The target was the ubiquinol-cytochrome c reductase iron-sulfur subunit from Flexistipes, possibly just one domain of it: MDNNINVLSIKCTHLGCTLNVAGDIFKCPCHGSEFKLNGEVIKGPASRDLKEIDFKIENNKIIIYL

The starting binder was an antibody Fv: VH: QVQLVQSGAEVKKPGASVKLSCKASGFSFKYLALSWVRQAPGQGLEWMGEIDVDDDKPNYAQKFQGRVTITADTSTSTAYMELSSLRSEDTAVYYCARDPTVYRLGDVAIYFNAFSSWGQGTLVTVSS VL: DIQMTQSPSSLSASVGDKVTITCHASQGIKMRLAWYQQKPGKAPKPLIYAGILLDSGVPSRFSGGGSGADYTLTISSLQPEDFATYYCQQDRRSSWTFGQGTKVEIK

The predicted pose of the binder on its target:
């Protein structure tokens, strides 16, 4: 089974607060939203998964397209 | 802090089974995958299998298919690994390890199936 | 399964030396490679993800490189606490296979 690297924005999909890593989840310090480490929303007020960010791996670098 | 605490050392005879436990603390257990990795004396690391706790779906290395059973109990935040038909070459330290992990870089995180946290290891000795 | 082959199996070095360890995958793994450090009697500890990204708290003397099927771990100036065994591990495709390890010893 192939597993792919994902690059995720860690801005909360509620109001854009930067998420904290809390062990095995992302947790929003502003209003308490929670997300799995794969980006899936698990607790509101956020209602959408984290944004996936395009990236490329080249010449010993990860290039992230913001 | 994220901690994985494993059950104690075991001494077994060939042909027996062993069931090891790995208790997670400081985690939202149901969102983890937990792997079992063993290391024979003086040898390298060997991945045995994992369980995706949310799906309750194990995945086993081909070498151990049919001998290994990995389970999880969300009520106790504990994963188990049972290895049957033990042989002397199964003498090893058995580790549990969590995945996935993320690498934070500013306002982004990069998601991996790498082992960010490991239990302390459990020695299983198989001897006649 | 993707086989991972490390070289050398062991090496002796002095404090301050530059150390390079290589890891060869049996097929390309698109930078899906982690490096771990293991000291005797301890569980492995992550150093590098995605072939190049240092885990939090890992000193900058550690660096990763490579692409395709061939990867390196470099310690630019070896310190006393770096004497350990180092493992690569691919996370491109399960089973999540490891290299056989490289033991770094004091000269």
């Amino acid at each position: 089974m192939d597993n792919n690297i994902n690059v995720l924005s860690i801005k909360c999909t509620h109001l854009g607060c930067t998420l904290n890593v809390a062990g095995d989840i992302f947790k929003c310090p502003c209003h308490g939203s929670e997300f799995k480490l794969n980006g899936e929303v698990i607790k509101g007020p956020a209602s959408r998964d984290l944004k996936e960010i395009d990236f490329k791996i080249e010449n010993n670098k990860i290039i992230i397209y913001l | 802090q994220v901690q994985l605490v494993q059950s104690g050392a075991e001494v077994k005879k060939p042909g027996a089974s062993v069931k090891l436990s790995c208790k997670a603390s400081g985690f939202s257990f149901k969102y983890l995958a937990l792997s079992w990795v063993r290391q024979a004396p003086g040898q390298g690391l060997e991945w045995m299998g994992e369980i995706d706790v949310d799906d309750d779906k194990p995945n086993y290395a081909q070498k151990f298919q049919g001998r290994v059973t990995i389970t999880a109990d969300t009520s106790t935040s504990t994963a188990y690994m049972e290895l049957s038909s033990l042989r002397s070459e199964d003498t090893a330290v058995y580790y549990c390890a969590r995945d996935p992990t993320v690498y934070r870089l500013g306002d982004v995180a990069i998601y991996f199936n790498a082992f960010s946290s490991w239990g302390q290891g459990t020695l299983v000795t198989v001897s006649s | 399964d993707i086989q991972m082959t490390q070289s050398p199996s062991s090496l002796s070095a002095s404090v301050g030396d530059k150390v390079t360890i290589t890891c060869h995958a049996s097929q390309g793994i698109k930078m899906r490679l982690a490096w771990y450090q293991q000291k005797p009697g301890k569980a492995p500890k992550p150093l590098i993800y995605a072939g190049i990204l240092l885990d939090s708290g890992v000193p900058s003397r550690f660096s990763g490189g490579g692409s395709g099927a061939d990867y390196t771990l470099t310690i630019s100036s070896l310190q006393p606490e770096d004497f350990a065994t180092y493992y690569c591990q691919q996370d491109r495709r399960s089973s999540w296979t490891f290299g056989q390890g490289t033991k770094v010893e004091i000269k």

Heavy and light chain residues carry the prefixes H: and L:, and target residues have none. Numbering runs sequentially along each chain, not by an antibody scheme. Nothing here was made or tested, so every structure and binding outcome is a computed prediction.

The site centered on the target's N-terminal stretch. In the starting model, CDR-H3 ran alongside it, pairing backbone to backbone with N6, L8 and I10, and reached a hydrophobic patch formed by V21, F26 and L37. CDR-H1 lay against D24, K36 and I42, and H:D54 formed a salt bridge with K36. The light chain met M1 through I5 and the region from I57 to I62. Each variant put a single swap into the working design, the best one up to that point.

## Variant 1: H:I110L

With H:I110L, the target was predicted to be bound about as well as by the starting design. Leucine rested against V7 just as isoleucine had, suggesting that this CDR-H3 position could accept either branching pattern in a hydrophobic side chain. The working design stayed as it was.

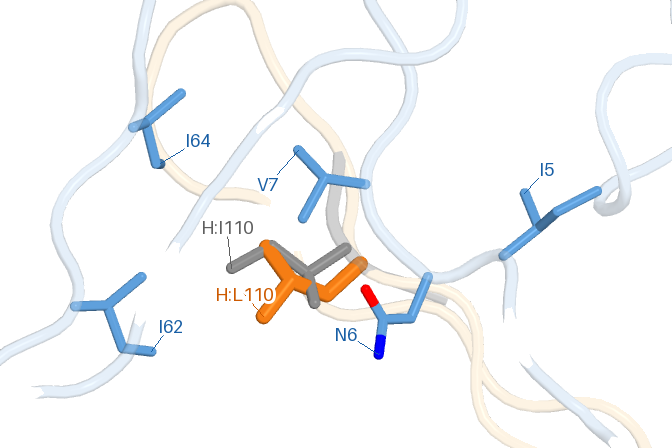
H:I110L near V7, I62 and I64, with the old side chain in gray, the new one in orange and target residues in blue. Only one of the repeated predictions is pictured each time, with dashes for its possible hydrogen bonds; the text goes by what most predictions agree on, which may be fewer bonds.

## Variant 2: H:S28G

The H:S28G variant's engagement with the target likely remained steady. Serine had made a backbone hydrogen bond to D24 from CDR-H1, whereas glycine only grazed that residue. H:R98 picked up a salt bridge to D24, which may have compensated. The swap was not kept.

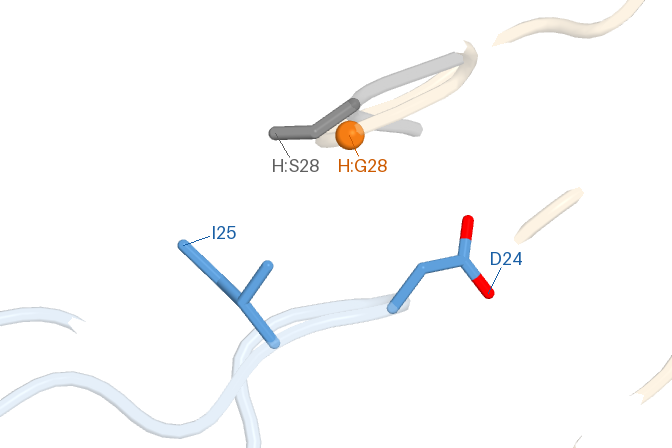
H:S28G beside D24 and I25.

## Variant 3: H:V102P

Against the target, H:V102P was predicted to perform worse than the working design. Valine, in CDR-H3, had covered V21, F26 and L37, but proline no longer reached V21. Its ring probably fitted the hydrophobic patch less fully and may also have constrained the loop. Valine stayed.

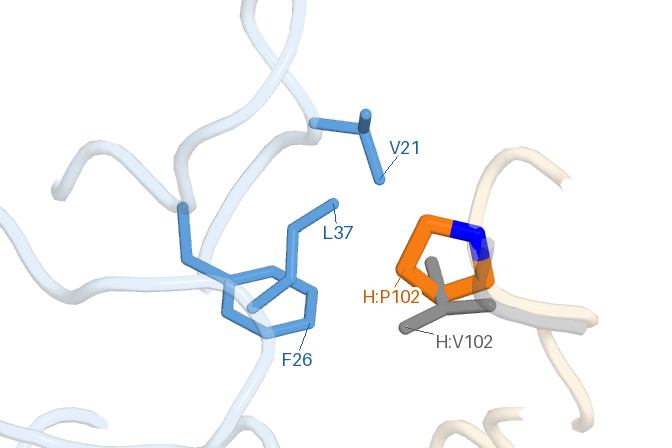
H:V102P with V21, F26 and L37.

## Variant 4: H:N113R

As a result of H:N113R, predicted affinity increased. Asparagine, late in CDR-H3, had hydrogen-bonded to N3 and leaned on it, while arginine lay against N4. Elsewhere, H:Y31 gained packing and a backbone hydrogen bond at D24, and H:P100 met L37.

A long, flexible side chain with a charged tip plausibly suited the polar N-terminus, though the benefit may also have come from those other shifts. This became the working design.

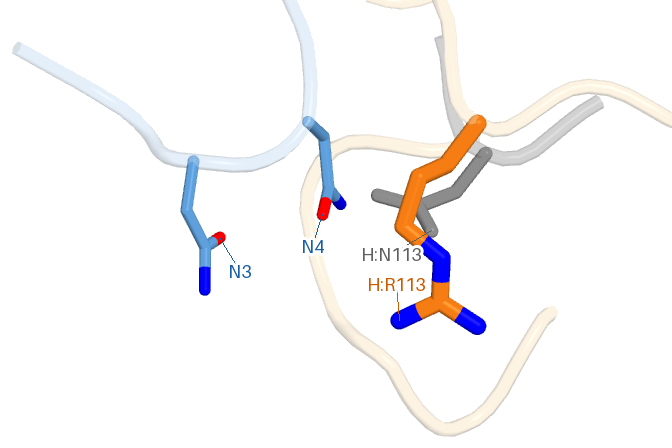
H:N113R next to N3 and N4.

## Variant 5: H:R113I

H:R113I weakened predicted binding. Isoleucine gave up arginine's contact with N4 and hardly reached N3, and H:Y31 lost its hold on D24. A short, nonpolar side chain seemed to have little to offer these asparagines, so arginine was retained.

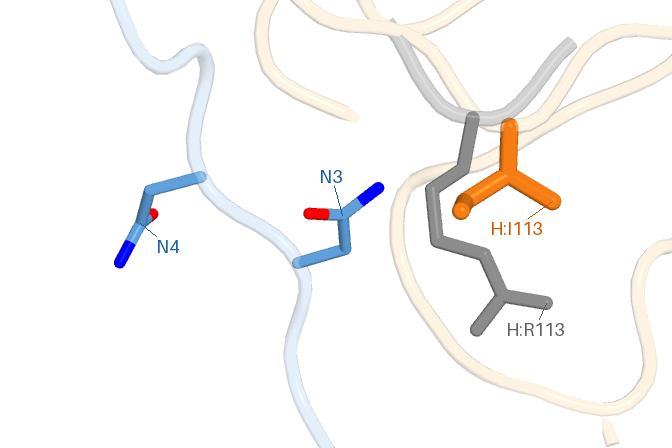
H:R113I next to N3 and N4.

## Variant 6: H:L32R

In CDR-H1, H:L32R strongly disfavored binding in the model. Arginine beside an aspartate might sound attractive, but it only packed against D24, as leucine had, and formed no salt bridge. H:Y31 also came away from D24. The contacts hardly explained so large a drop, though crowding or a poorly solvated charge could have contributed. The swap was dropped.

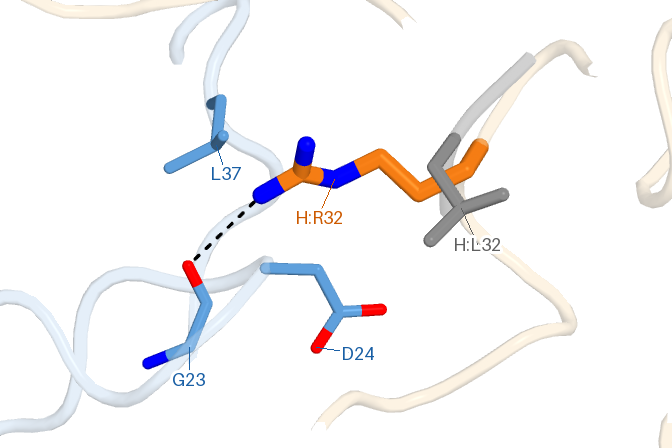
H:L32R with G23, D24 and L37.

## Variant 7: H:K30R

Following H:K30R, the target was expected to be bound as well as by the working design. Both residues hydrogen-bonded to D24 through the CDR-H1 backbone, so exchanging one long, positive side chain for another presumably mattered little. Lysine stayed.

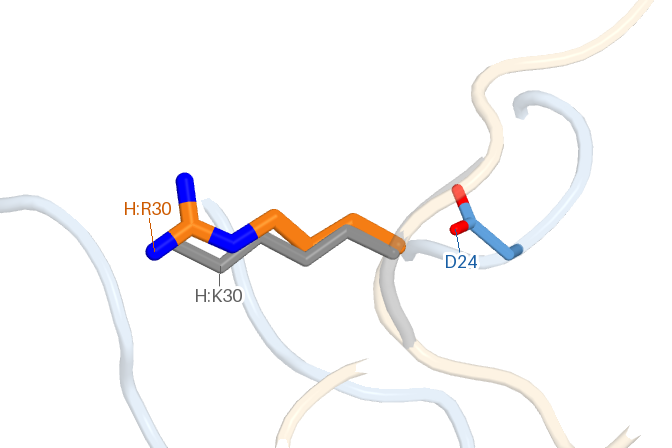
H:K30R beside D24.

## Variant 8: H:Y111V

The H:Y111V variant's predicted engagement with the target faded sharply. Tyrosine had paired its backbone with N6 while packing against N6, L37 and N38. Valine preserved the backbone bond but packed only on L37, and H:V108 lost touch with V7. Valine was probably too short to fill this space beside the CDR-H3 strand, and it was not adopted.

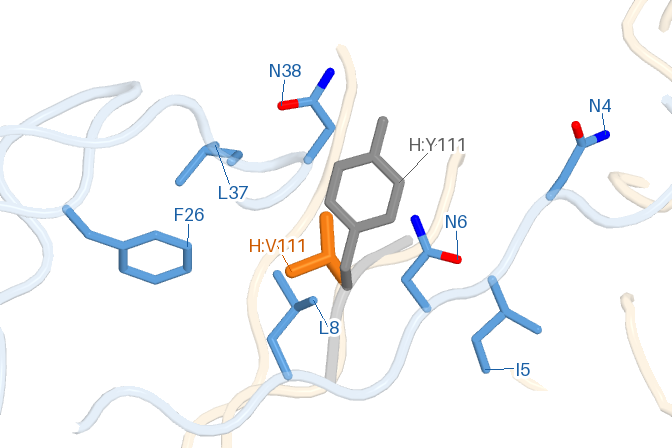
H:Y111V among N6, L8, L37 and N38.

## Variant 9: H:R113Y

H:R113Y performed worse than the working design in the prediction. Tyrosine settled on N3 instead of N4, while the contacts of H:P100 with L37 and L:I52 with I62 disappeared. Given the isoleucine result too, bulk alone seemed no substitute for arginine's flexibility and charge. Arginine remained.

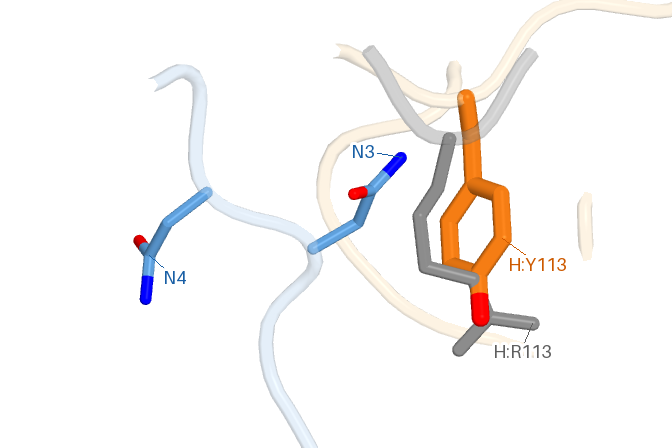
H:R113Y next to N3 and N4.

## Variant 10: H:F29Y

With H:F29Y, computed affinity decreased. Both rings were only marginally in touch with D24, so the contacts did not explain the result. This CDR-H1 phenylalanine commonly points into the antibody's own core, where an added hydroxyl could be unwelcome. It was left in place.

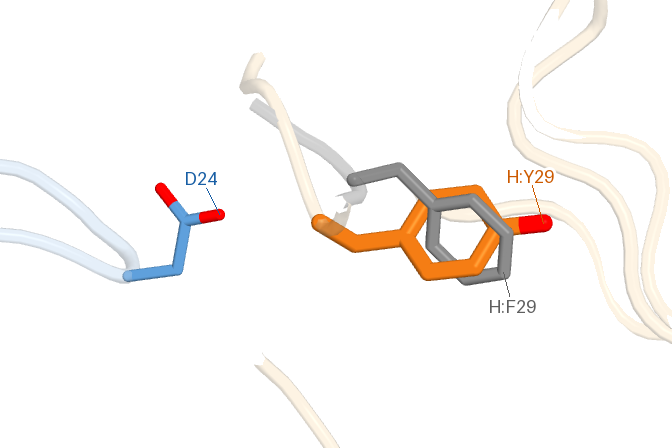
H:F29Y near D24.

## Variant 11: H:S28N

The predicted consequence of H:S28N was preserved binding. Serine's hydrogen bond to D24 gave way to asparagine packing on I25. H:Y31 released D24, while H:R98 formed a salt bridge with it. As with glycine, the contacts around D24 seemed able to rearrange at little cost. The working design was unchanged.

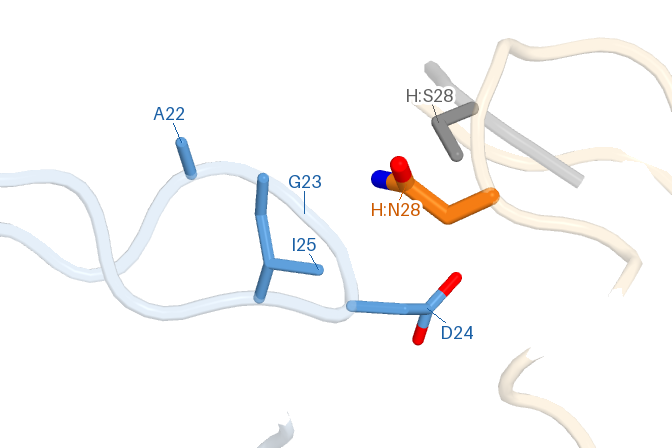
H:S28N with G23, D24 and I25.

## Variant 12: L:R32P

In CDR-L1, L:R32P had a neutral influence on modelled binding. Arginine had lain against N4 and I5, whereas proline just brushed I5. L:D91 came into contact with N4, perhaps making up for part of the loss. The swap was not carried forward.

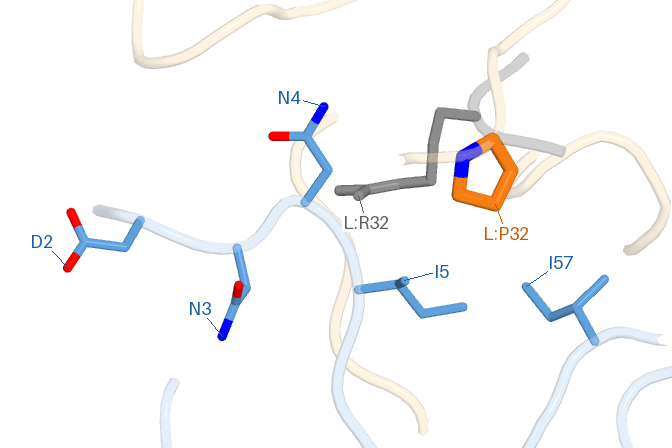
L:R32P near N3, N4 and I5.

## Variant 13: H:Y111L

After H:Y111L, the target was predicted to be bound about as well as before. Leucine kept both the backbone bond and the packing at N6, and traded L37 and N38 for L8. An aromatic ring therefore appeared dispensable if a hydrophobic side chain reached far enough. H:V108 lost V7 here too, so that loss was unlikely to explain the valine result. Tyrosine stayed.

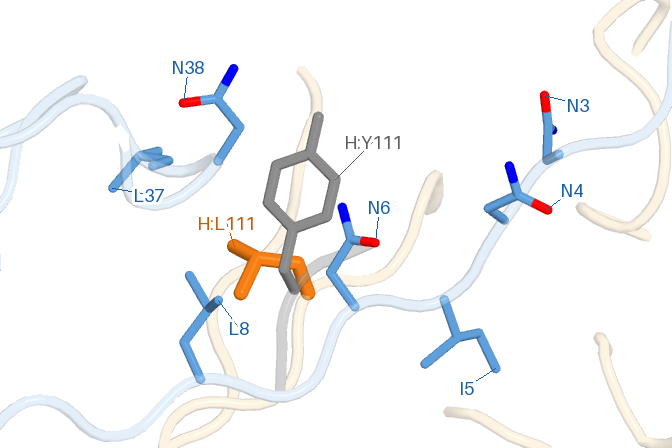
H:Y111L among N6, L8, L37 and N38.

## Variant 14: H:Y111H

The H:Y111H variant's engagement with the target likely weakened. Histidine retained the backbone bond to N6 and touched L37 and N38, but like valine it no longer packed on N6. Its smaller, more polar ring probably filled this partly hydrophobic space less well than tyrosine or leucine. It was set aside.

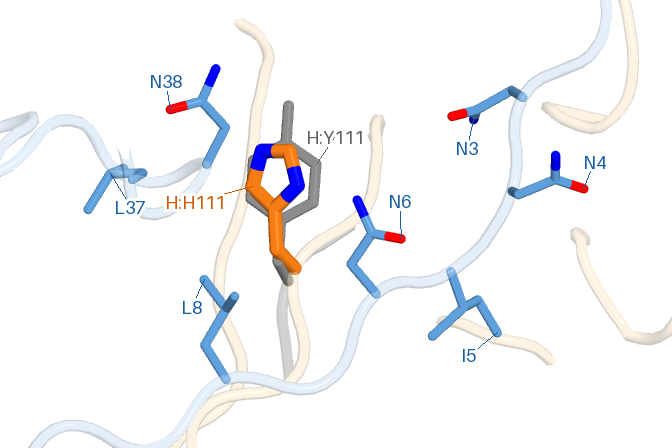
H:Y111H among N6, L8, L37 and N38.

## Variant 15: H:F112W

H:F112W was computed to perform worse than the working design. Tryptophan sat on I5 as phenylalanine had, and H:I110 replaced L:L53 against I62. Those contacts gave no clear reason for the decline, although the larger ring may have been awkward to accommodate in CDR-H3. The swap was rejected.

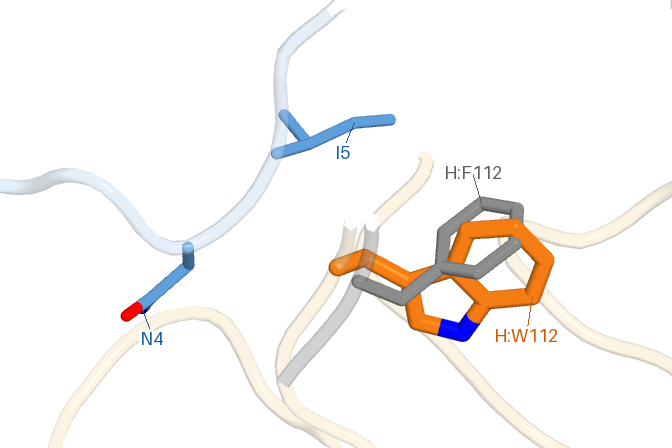
H:F112W beside N4 and I5.

## Variant 16: H:F112R

As a result of H:F112R, predicted affinity fell. Phenylalanine's packing on I5 was replaced by only glancing contact with N4 and I5. A charged side chain was probably a poor neighbor for that isoleucine, and together with tryptophan this pointed to a preference for a medium-sized nonpolar ring. Phenylalanine stayed.

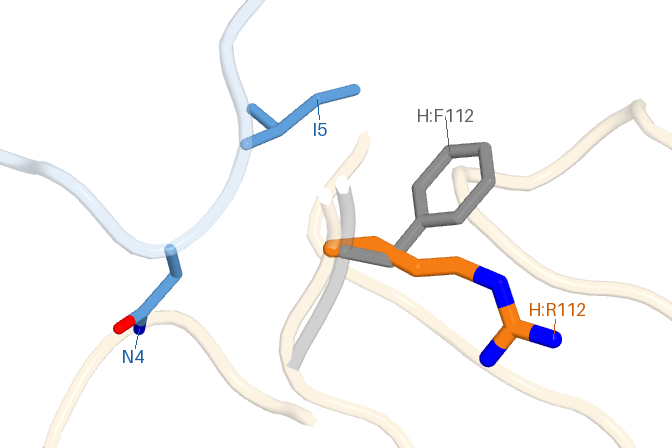
H:F112R beside N4 and I5.

## Variant 17: L:M31H

L:M31H strengthened predicted binding. Histidine packed on I57 from CDR-L1, as methionine had, so the visible changes lay elsewhere. H:R113 gained contact with M1 and N3, and H:I110 took over I62 from L:L53.

The compact ring may have let the Fv settle differently against the N-terminus. The handover at I62 was unlikely to be the whole reason, since it had also occurred with H:F112W. This became the working design.

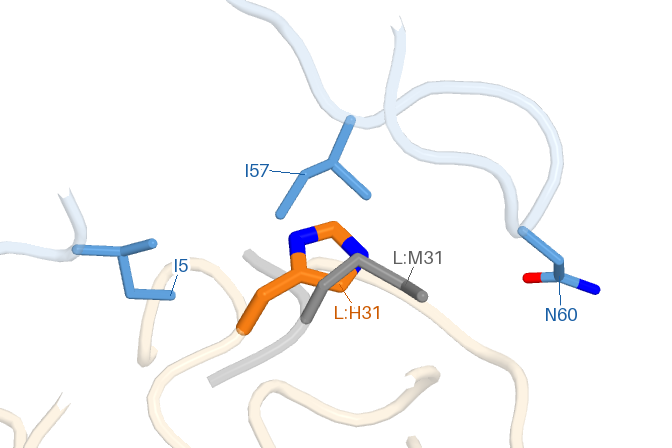
L:M31H with I5, I57 and N60.

## Variant 18: H:Y31L

In CDR-H1, H:Y31L was predicted to disfavor binding. Tyrosine had spanned D24, I25, K36 and I42, with a backbone hydrogen bond to D24. Leucine held only K36 and I42, and H:S28 and H:K30 also lost their bonds to D24. The broad ring probably helped seat the whole loop, so it was retained.

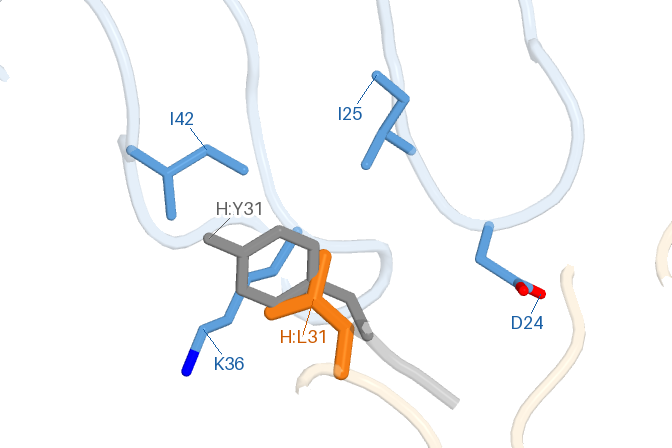
H:Y31L with D24, I25, K36 and I42.

## The final design

The best design carried H:N113R and L:M31H: VH: QVQLVQSGAEVKKPGASVKLSCKASGFSFKYLALSWVRQAPGQGLEWMGEIDVDDDKPNYAQKFQGRVTITADTSTSTAYMELSSLRSEDTAVYYCARDPTVYRLGDVAIYFRAFSSWGQGTLVTVSS VL: DIQMTQSPSSLSASVGDKVTITCHASQGIKHRLAWYQQKPGKAPKPLIYAGILLDSGVPSRFSGGGSGADYTLTISSLQPEDFATYYCQQDRRSSWTFGQGTKVEIK

It was predicted to bind far better than the starting Fv, with a confidently modelled interface.

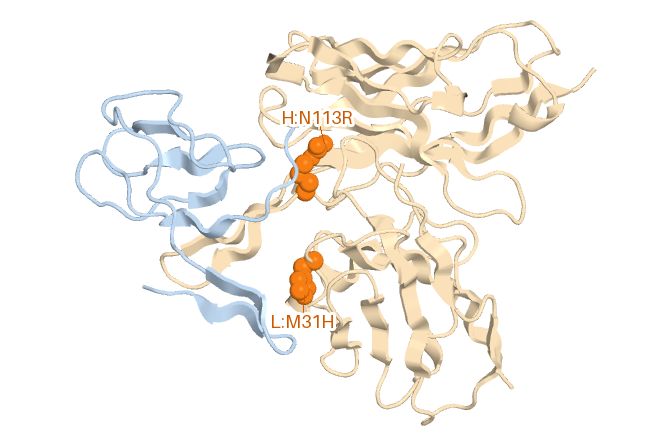
The whole final complex, with the target in pale blue, the binder in pale orange and the side chains that differ from the start as orange spheres.

## What this target wants

The predictions favored a CDR-H3 that paired its backbone with N6, L8 and I10 and carried well-fitted, largely hydrophobic side chains. That meant valine over proline at H:102 for the V21, F26 and L37 patch, isoleucine or leucine at H:110 against V7, and tyrosine or leucine at H:111, where histidine and especially valine fell short. At H:112, phenylalanine was preferred to tryptophan and arginine, although its contact with I5 did not persist in the final model.

At the polar N-terminus, the models favored long, flexible arginine at H:113 over asparagine, isoleucine or tyrosine. Against I57, they preferred histidine to methionine at L:31.

Around D24, K36 and I42, they favored the broad ring of H:Y31, supported by H:F29 and H:L32. The swaps tried at H:28, H:30 and L:32 made little predicted difference. The main things to avoid were shrinking H:Y31, putting a short or small polar residue at H:111, adding a hydroxyl to H:F29, and placing arginine at H:32 simply because an aspartate lay nearby.